Student: The target is the acyl-CoA thioesterase YbgC from Betaproteobacteria.

Target sequence: MSRIAVKPRLQPELFTYSFPVRVYYENTDAGGVVYHAEYLKFLERARTEWLRHLGFDHQVLGRNHKVVFVVSSMAIDFIKPARLDDMVSVSVQLESLGKVRSVFVQEVRREDEVLVKAKVTVACLTVDSFKPVEIPEPLRRKMEASQ

Starting minibinder sequence: HTEIRIRREPDELTVFVRTPDYVSFPRILELALHLFDEEFGPGILDIRAEIEPRRVGEFNEYNVVIRILPPQ

Backbone model:
């Protein structure tokens, strides 16, 4: 009996955070297949809700911390299509955390089937001049804890 | 002055944007994916889309490449 369930130092939020999305007519072509560009919206929504899960939202970050987060690079593999009325889950995993940039790995899944994989780099900028700035410490602590 | 160039090939779409301004490039990627879907349809599988910015002099350049991956 092997019970080598050696649990590495996992961040449960890192591996289990996901956000449900129902596919509606507005997301699909006439054949009920989701347009590729719609996945960008699903991915962004999930990252926004991940941030909210940490206790932050974009308005508070802009108003109170004077920062805005912008995507600075993205790579996406579209593997299988989502279709009308599918309920998919969009995962968010923080892969790396720098002073200014964060790298997220995301998947869109239908049950256990991976439909889309994405790697997204986000940069922290000042709201007024869009210059690179370090991630605010209160948020950074929460992000580190989620790794 | 913003410059946009589009190259269409049987298994690849490239969108190049050169601008002195900052542009939210998820919107550039969204545009490129819309153009791809118009050309090939949204049902095409095994597609990879990549976008990288770079600074060239006083310009920002964004190169979006969307390609249909070769079969196994």
């Amino acid at each position: 009996m092997s019970r080598i369930a050696v649990k590495p130092r996992l961040q449960p939020e890192l591996f289990t955070y996901s956000f449900p999305v129902r596919v509606y007519y507005e997301n699909t072509d006439a054949g009920g297949v989701v347009y590729h560009a719609e996945y960008l919206k699903f991915l962004e929504r999930a990252r926004t809700e991940w941030l909210r899960h940490l206790g932050f939202d974009h308005q508070v970050l802009g108003r109170n911390h004077k920062v805005v987060f912008v995507v600075s690079s993205m790579a996406i593999d579209f593997i299988k299509p989502a279709r009308l009325d599918d309920m998919v889950s969009v995962s968010v995993q923080l892969e790396s955390l720098g002073k200014v940039r964060s790298v997220f790995v995301q998947e869109v899944r239908r049950e256990d089937e991976v439909l889309v994989k994405a790697k997204v780099t986000v940069a922290c900028l000042t709201v007024d001049s869009f210059k690179p700035v370090e991630i605010p410490e209160p948020l950074r602590r929460k992000m580190e804890a989620s790794q | 002055h913003t410059e946009i160039r589009i190259r269409r090939e049987p298994d690849e779409l490239t969108v190049f944007v050169r601008t002195p301004d900052y542009v939210s490039f998820p919107r550039i990627l969204e545009l490129a994916l819309h153009l791809f879907d118009e050309e090939f349809g949204p049902g095409i599988l095994d597609i990879r889309a990549e976008i990288e910015p770079r600074r060239v002099g006083e310009f920002n350049e964004y190169n979006v490449v969307i390609r249909i991956l070769p079969p196994q």

Tutor: All structures and binding effects here are computed, not measured, and may be mistaken.

Student: His34, in the binder's first helix, rests against target Ala37. What would you anticipate from valine in its place?

Tutor: Essentially no change in predicted binding, so the starting design remains the parent. Valine only grazes Ala37, which suggests that this contact contributes little.

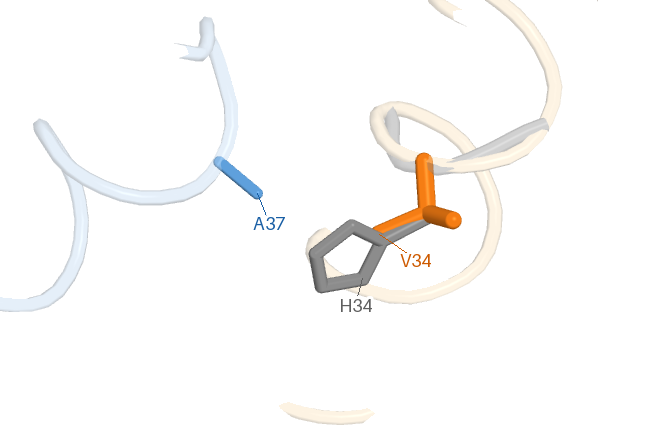
Valine (orange) in place of binder His34 (gray), with target Ala37 in blue. Here and below, any dashes link polar atoms that lie close in one sampled model; a bond that most other predictions lack is treated as absent in the text.

Student: Binder loop residue Tyr22 leans on target Phe130. Is phenylalanine in its place likely to gain or lose affinity?

Tutor: Likely neither; predicted affinity holds. Without its hydroxyl, the ring settles against target Val70 instead, apparently trading one hydrophobic contact for another.

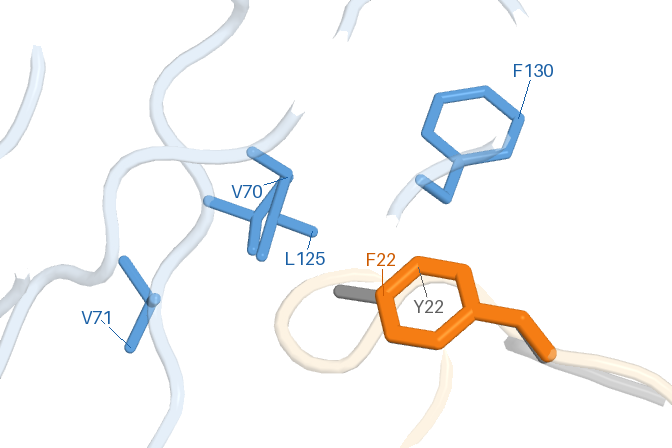
Phenylalanine in place of binder Tyr22, with target Val70, Val71, Leu125 and Phe130.

Student: Asp37 in the binder's helix lies against target His36, hydrogen bonding to its side chain and backbone. What do you predict for threonine there?

Tutor: Weaker predicted engagement, with no reliable bound structure. Threonine is uncharged and branches close to the backbone, so it probably cannot reproduce the carboxylate's hydrogen bonds.

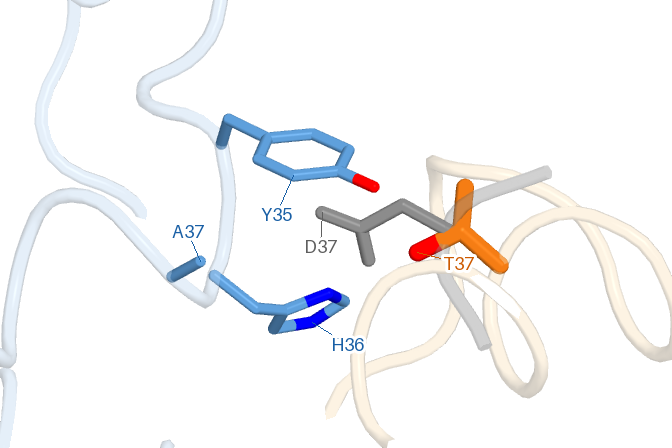
Threonine in place of binder Asp37, with target Tyr35, His36 and Ala37.

Student: Arg48, on the binder's third strand, forms a salt bridge with target Asp77. What is the expected effect of tyrosine in its place?

Tutor: It is expected to diminish binding. The variant's placement is uncertain, but losing the positive charge opposite Asp77 is a plausible cause.

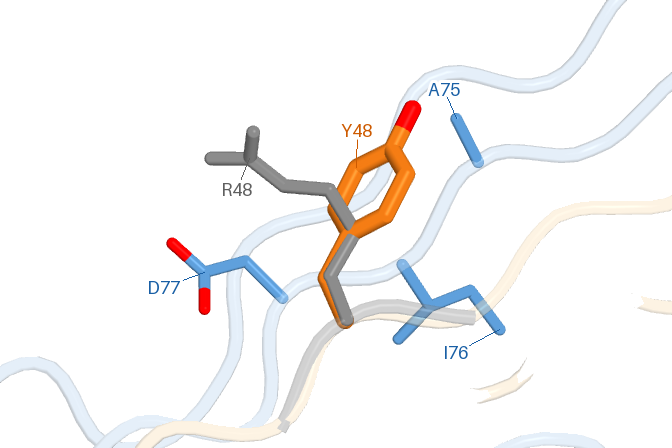
Tyrosine in place of binder Arg48, with target Ala75, Ile76 and Asp77.

Student: Binder Phe36 touches target His36, and binder Ile51 pairs backbone to backbone with target Met74. How does glutamate in place of Phe36, plus tryptophan in place of Ile51, rank against the parent?

Tutor: The parent is predicted to bind far more strongly, and the variant has no dependable pose. Glutamate removes an aromatic contact from the helix, while tryptophan may crowd the paired strands. Either could be responsible.

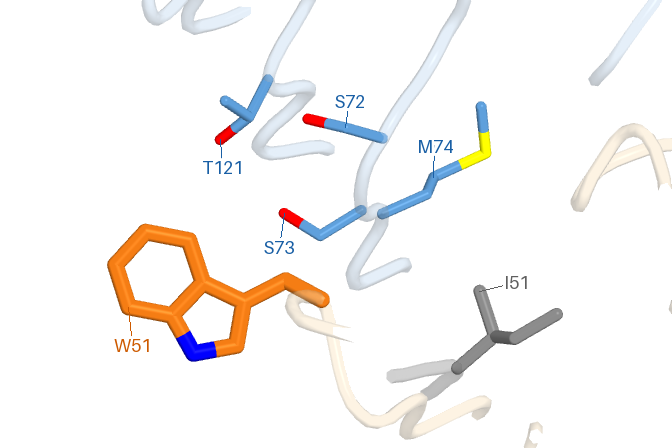
Tryptophan in place of binder Ile51, overlaid on the parent's pose, with target Ser72, Ser73, Met74 and Thr121.

Student: In a binder loop, Gly43 grazes target Val33, and Asp46 shares a backbone hydrogen bond with target Phe78. What would you anticipate from leucine in place of Gly43 and asparagine in place of Asp46?

Tutor: Essentially unchanged binding in the prediction. Leucine reaches target Val33 and Pro81, and asparagine keeps the backbone bond, which needs no side-chain charge. The added packing brings no evident net benefit.

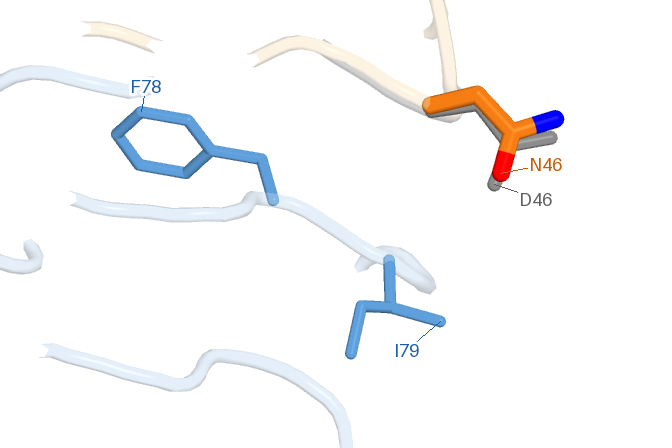
Asparagine in place of binder Asp46, with target Phe78 and Ile79.

Student: Take threonine in place of binder Asp37, the partner of target His36, with proline in place of binder Glu50, which lies against target Ala75. Would affinity rise or fall?

Tutor: It is predicted to fall sharply, with no trustworthy pose. Threonine alone costs less, so proline seems to add harm, probably because its ring restricts the backbone and distorts the pairing strand.

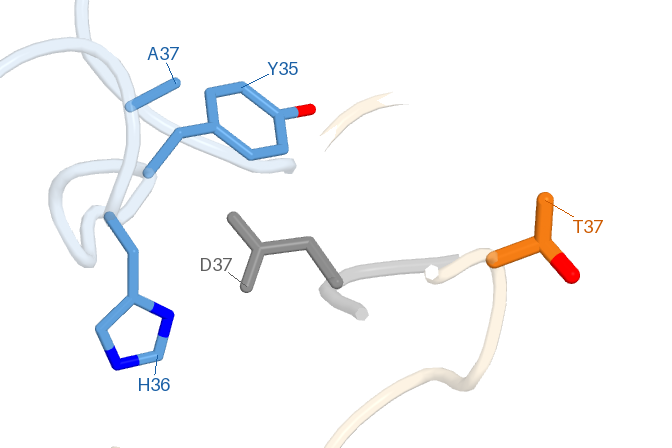
Threonine in place of binder Asp37, overlaid on the parent's pose, with target Tyr35, His36 and Ala37.

Student: Binder Ile47 nestles against target His36 and Phe78 and bonds to the latter's backbone, as binder Ile51 does with target Met74. What follows from tryptophan in place of Ile47 and phenylalanine in place of Ile51?

Tutor: Much weaker predicted engagement, and no clear bound arrangement. The aromatic rings may be too bulky to let the strands meet, though neither mutation can be blamed individually.

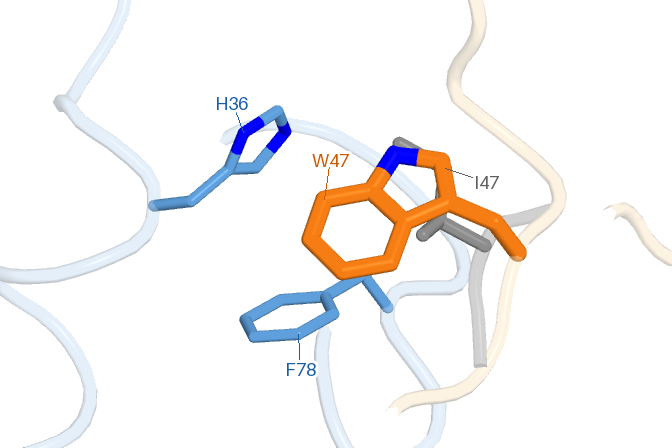
Tryptophan in place of binder Ile47, with target His36 and Phe78.

Student: What should I expect from tryptophan in place of binder Tyr22, the neighbor of target Phe130?

Tutor: No appreciable effect on binding is expected. Tryptophan lies against target Val70. Elsewhere, binder Asp46 gains a salt bridge to target Arg3, while binder Arg48 touches that arginine and hydrogen bonds to target Ser2's backbone. These additions bring no apparent advantage, and the three aromatics seem interchangeable here.

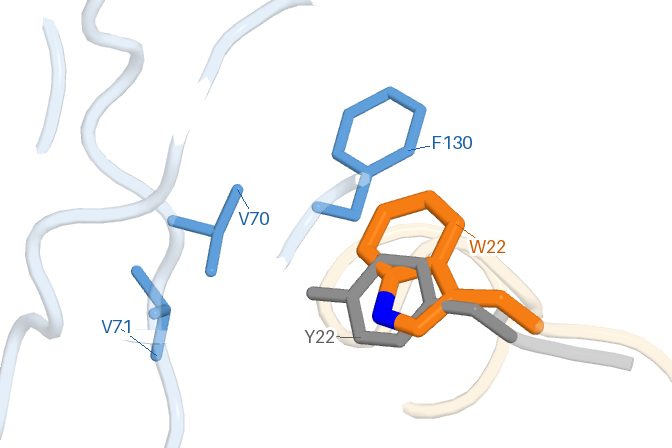
Tryptophan in place of binder Tyr22, with target Val70, Val71 and Phe130.

Student: Phe25 in the binder's helix covers target Val71, Ser72 and Ser73, and binder Ala49 pairs with target Ile76's backbone. Which binds more strongly, the parent or a variant with serine in place of Phe25 and leucine in place of Ala49?

Tutor: Neither; they are predicted to be equivalent. Serine touches Val71 and hydrogen bonds to its backbone. Leucine keeps the strand pairing and adds packing against target Ile76 and Phe78. Both mutations could be neutral, or their effects could cancel.

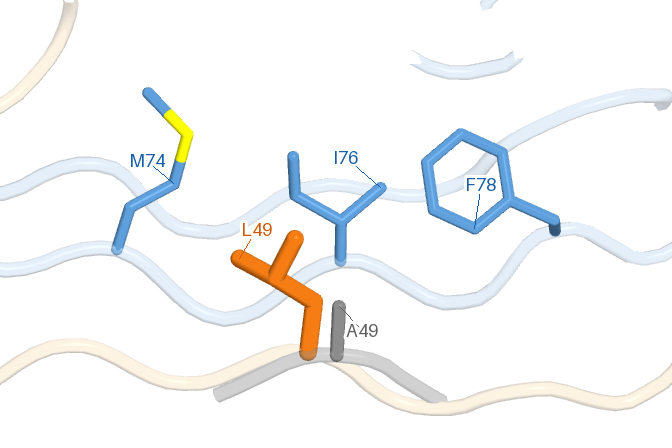
Leucine in place of binder Ala49, with target Met74, Ile76 and Phe78.

Student: Leu29 in the binder's helix sits against target Leu40 and Met74, while binder Gly43 skims target Val33. What would you anticipate from asparagine in place of Leu29 and valine in place of Gly43?

Tutor: A decline in predicted binding, with the pose unresolved. A polar amide probably suits that hydrophobic patch poorly, although valine might also strain the loop.

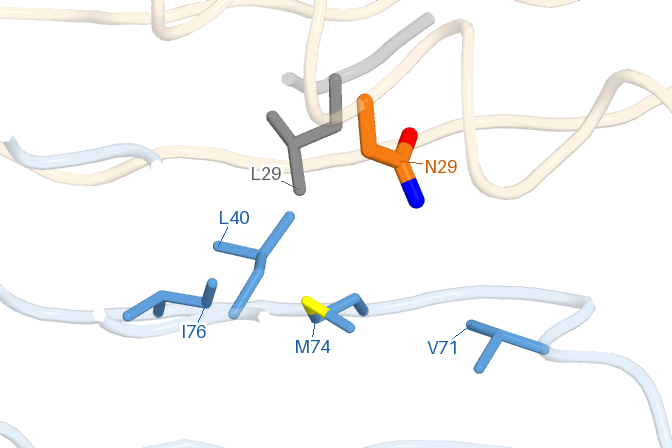
Asparagine in place of binder Leu29, with target Leu40, Val71, Met74 and Ile76.

Student: Next to Leu29, binder Glu30 lightly brushes target Ala37, Leu40 and Lys41. Would lysine in place of Leu29, with glutamine in place of Glu30, gain or lose affinity?

Tutor: It is predicted to lose a great deal, and no convincing pose emerges. Burying a charge against target Leu40 and Met74 would be costly. That fits the asparagine result, although both variants carry a second mutation.

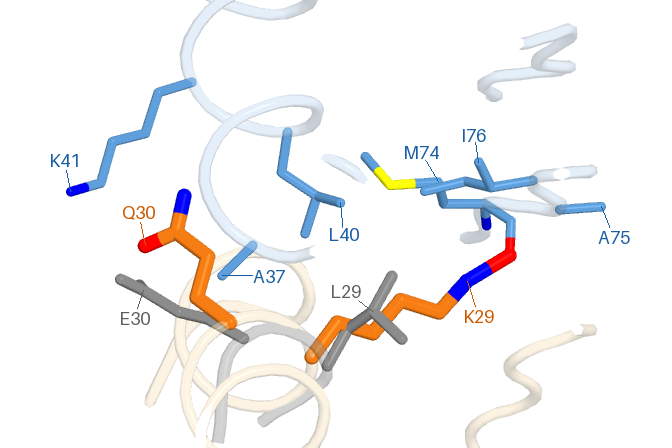
Lysine and glutamine in place of binder Leu29 and Glu30, with target residues including Ala37, Leu40, Lys41 and Met74.

Student: Binder loop residue Ile44 hydrogen bonds through its backbone to target His36. What do you predict for valine in place of Ile44, together with serine in place of binder Phe25, which covers target Val71 through Ser73?

Tutor: Much stronger predicted engagement, and this variant becomes the parent. Serine hydrogen bonds to target Ser72's backbone, valine keeps the bond to His36, and binder Pro53 gains contact with target Ser73. The smaller side chains may let the binder seat better. However, serine gives no net gain alongside leucine at binder position 49, and valine never appears alone, so the credit belongs to the pair.

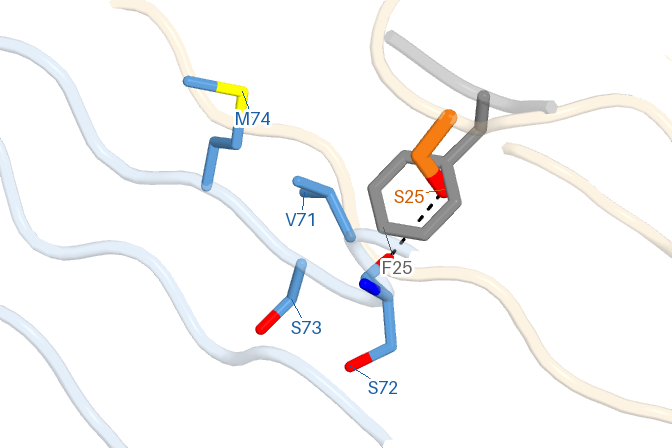
Serine in place of binder Phe25, with target Val71, Ser72, Ser73 and Met74.

Student: In this parent, Asp46 bonds backbone to backbone with target Phe78. What is the expected effect of alanine in its place?

Tutor: It is expected to enhance binding, and the mutation joins the parent. Alanine only skims target Phe78 and Ile79, while binder Leu45 gains a backbone hydrogen bond to target His36. Binder Phe36 loses contact with that histidine, and binder Asp37 loses both its bond to the histidine's backbone and its contact with target Tyr35.

The loop may settle more comfortably, but the contacts do not clearly explain the gain. Nor does charge removal alone, since the earlier variant with asparagine here shows no benefit.

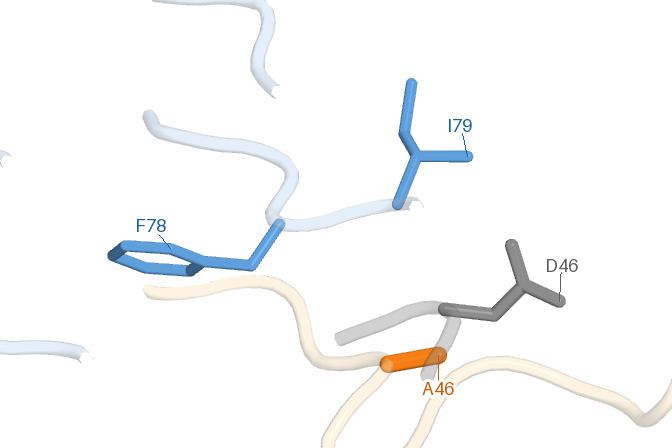
Alanine in place of binder Asp46, with target Phe78 and Ile79.

Student: Asn60, on the binder's fourth strand, makes no consistent contact with the target. How does tyrosine in its place rank against the parent?

Tutor: The parent is predicted to bind more strongly and is kept. Tyrosine makes no lasting target contact either. Binder Phe36 regains target His36, but binder Leu45 loses its bond to that histidine and its packing against target Pro81. The effect seems indirect, and its cause is unclear.

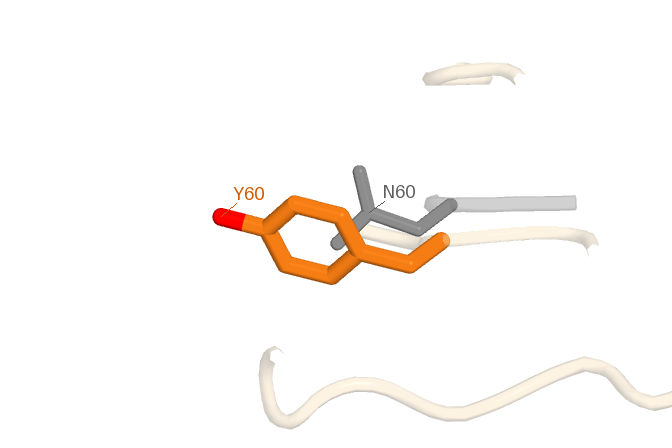
Tyrosine in place of binder Asn60, with no target residue near enough to show.

Student: Glu52, on the binder's third strand, just reaches target Ser73. Is tyrosine in its place likely to gain or lose affinity?

Tutor: Likely neither; modelled affinity holds. The ring lies more fully against Ser73, but covering this small polar residue apparently earns little.

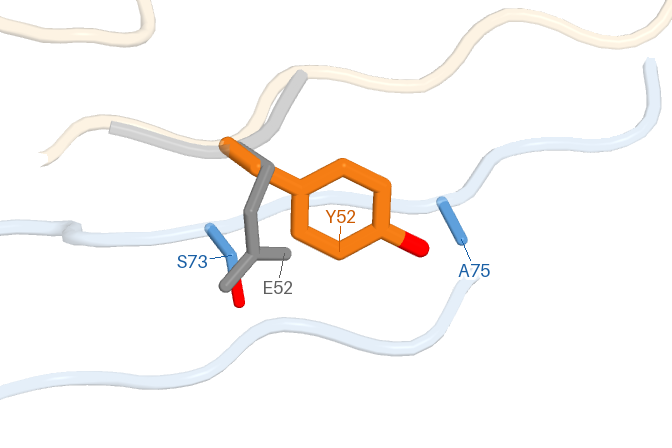
Tyrosine in place of binder Glu52, with target Ser73 and Ala75.

Student: What do you predict for valine in place of binder Glu30, which brushes target Ala37, Leu40 and Lys41?

Tutor: Probably no change in computed engagement. Valine rests on Ala37, while binder Pro26 loses contact with target Met74 and binder Leu33 with target Leu40. The gain and losses may offset each other.

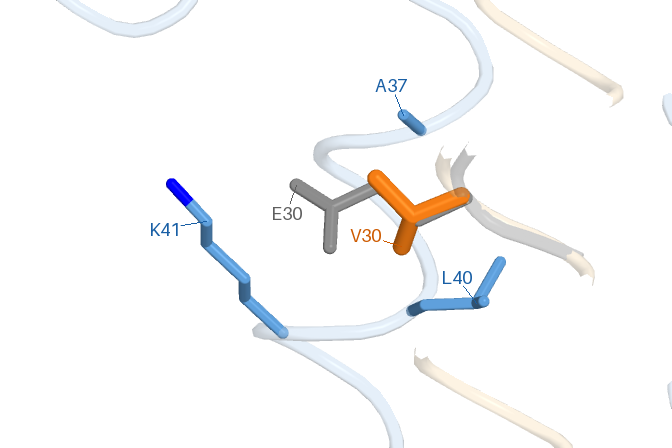
Valine in place of binder Glu30, with target Ala37, Leu40 and Lys41.

Student: Which design comes out best overall?

Tutor: The one with serine in place of Phe25, valine in place of Ile44 and alanine in place of Asp46. Its predicted binding is far better than the starting design's, and its interface is modelled with confidence.

Final sequence: HTEIRIRREPDELTVFVRTPDYVSSPRILELALHLFDEEFGPGVLAIRAEIEPRRVGEFNEYNVVIRILPPQ

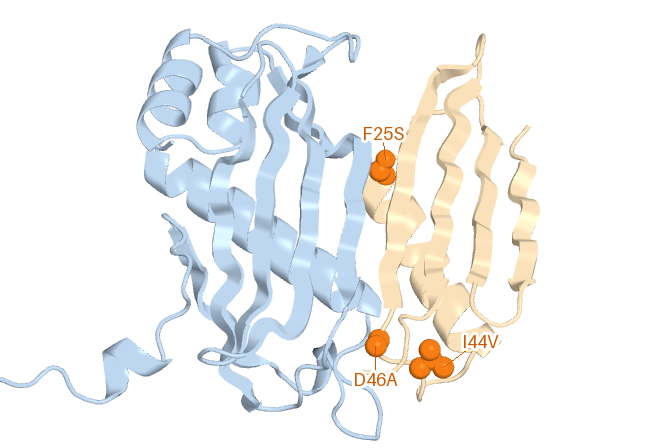
The final complex, with the target pale blue, the binder pale orange, and binder Ser25, Val44 and Ala46 side chains as orange spheres.

Student: What does this target want from a binder?

Tutor: The predictions favor a strand that pairs with the target's own, joining the backbones of binder Ile47, Ala49 and Ile51 to target Phe78, Ile76 and Met74. They also favor a positive side chain at binder position 48, opposite target Asp77.

Alongside it, they favor a helix with hydrophobic side chains: binder Leu29 against target Leu40 and Met74, and binder Leu33 against target His36, Ala37, Leu40 and Phe78. That histidine also has hydrogen bond partners in binder Asp37 and the backbone of binder Leu45. Smaller residues are favored in the binder's Ser25 and Val44 combination and at Ala46, while its positions 22, 30, 34 and 52 tolerate the substitutions described.

The predictions argue against replacing binder Asp37 with threonine or Arg48 with tyrosine, and against tyrosine at position 60, even though it lies off the interface. Paired mutations also caution against polar or charged residues at binder position 29, proline in the pairing strand, and bulky aromatics at positions 47 and 51. Extra contacts alone do not reliably improve predicted binding.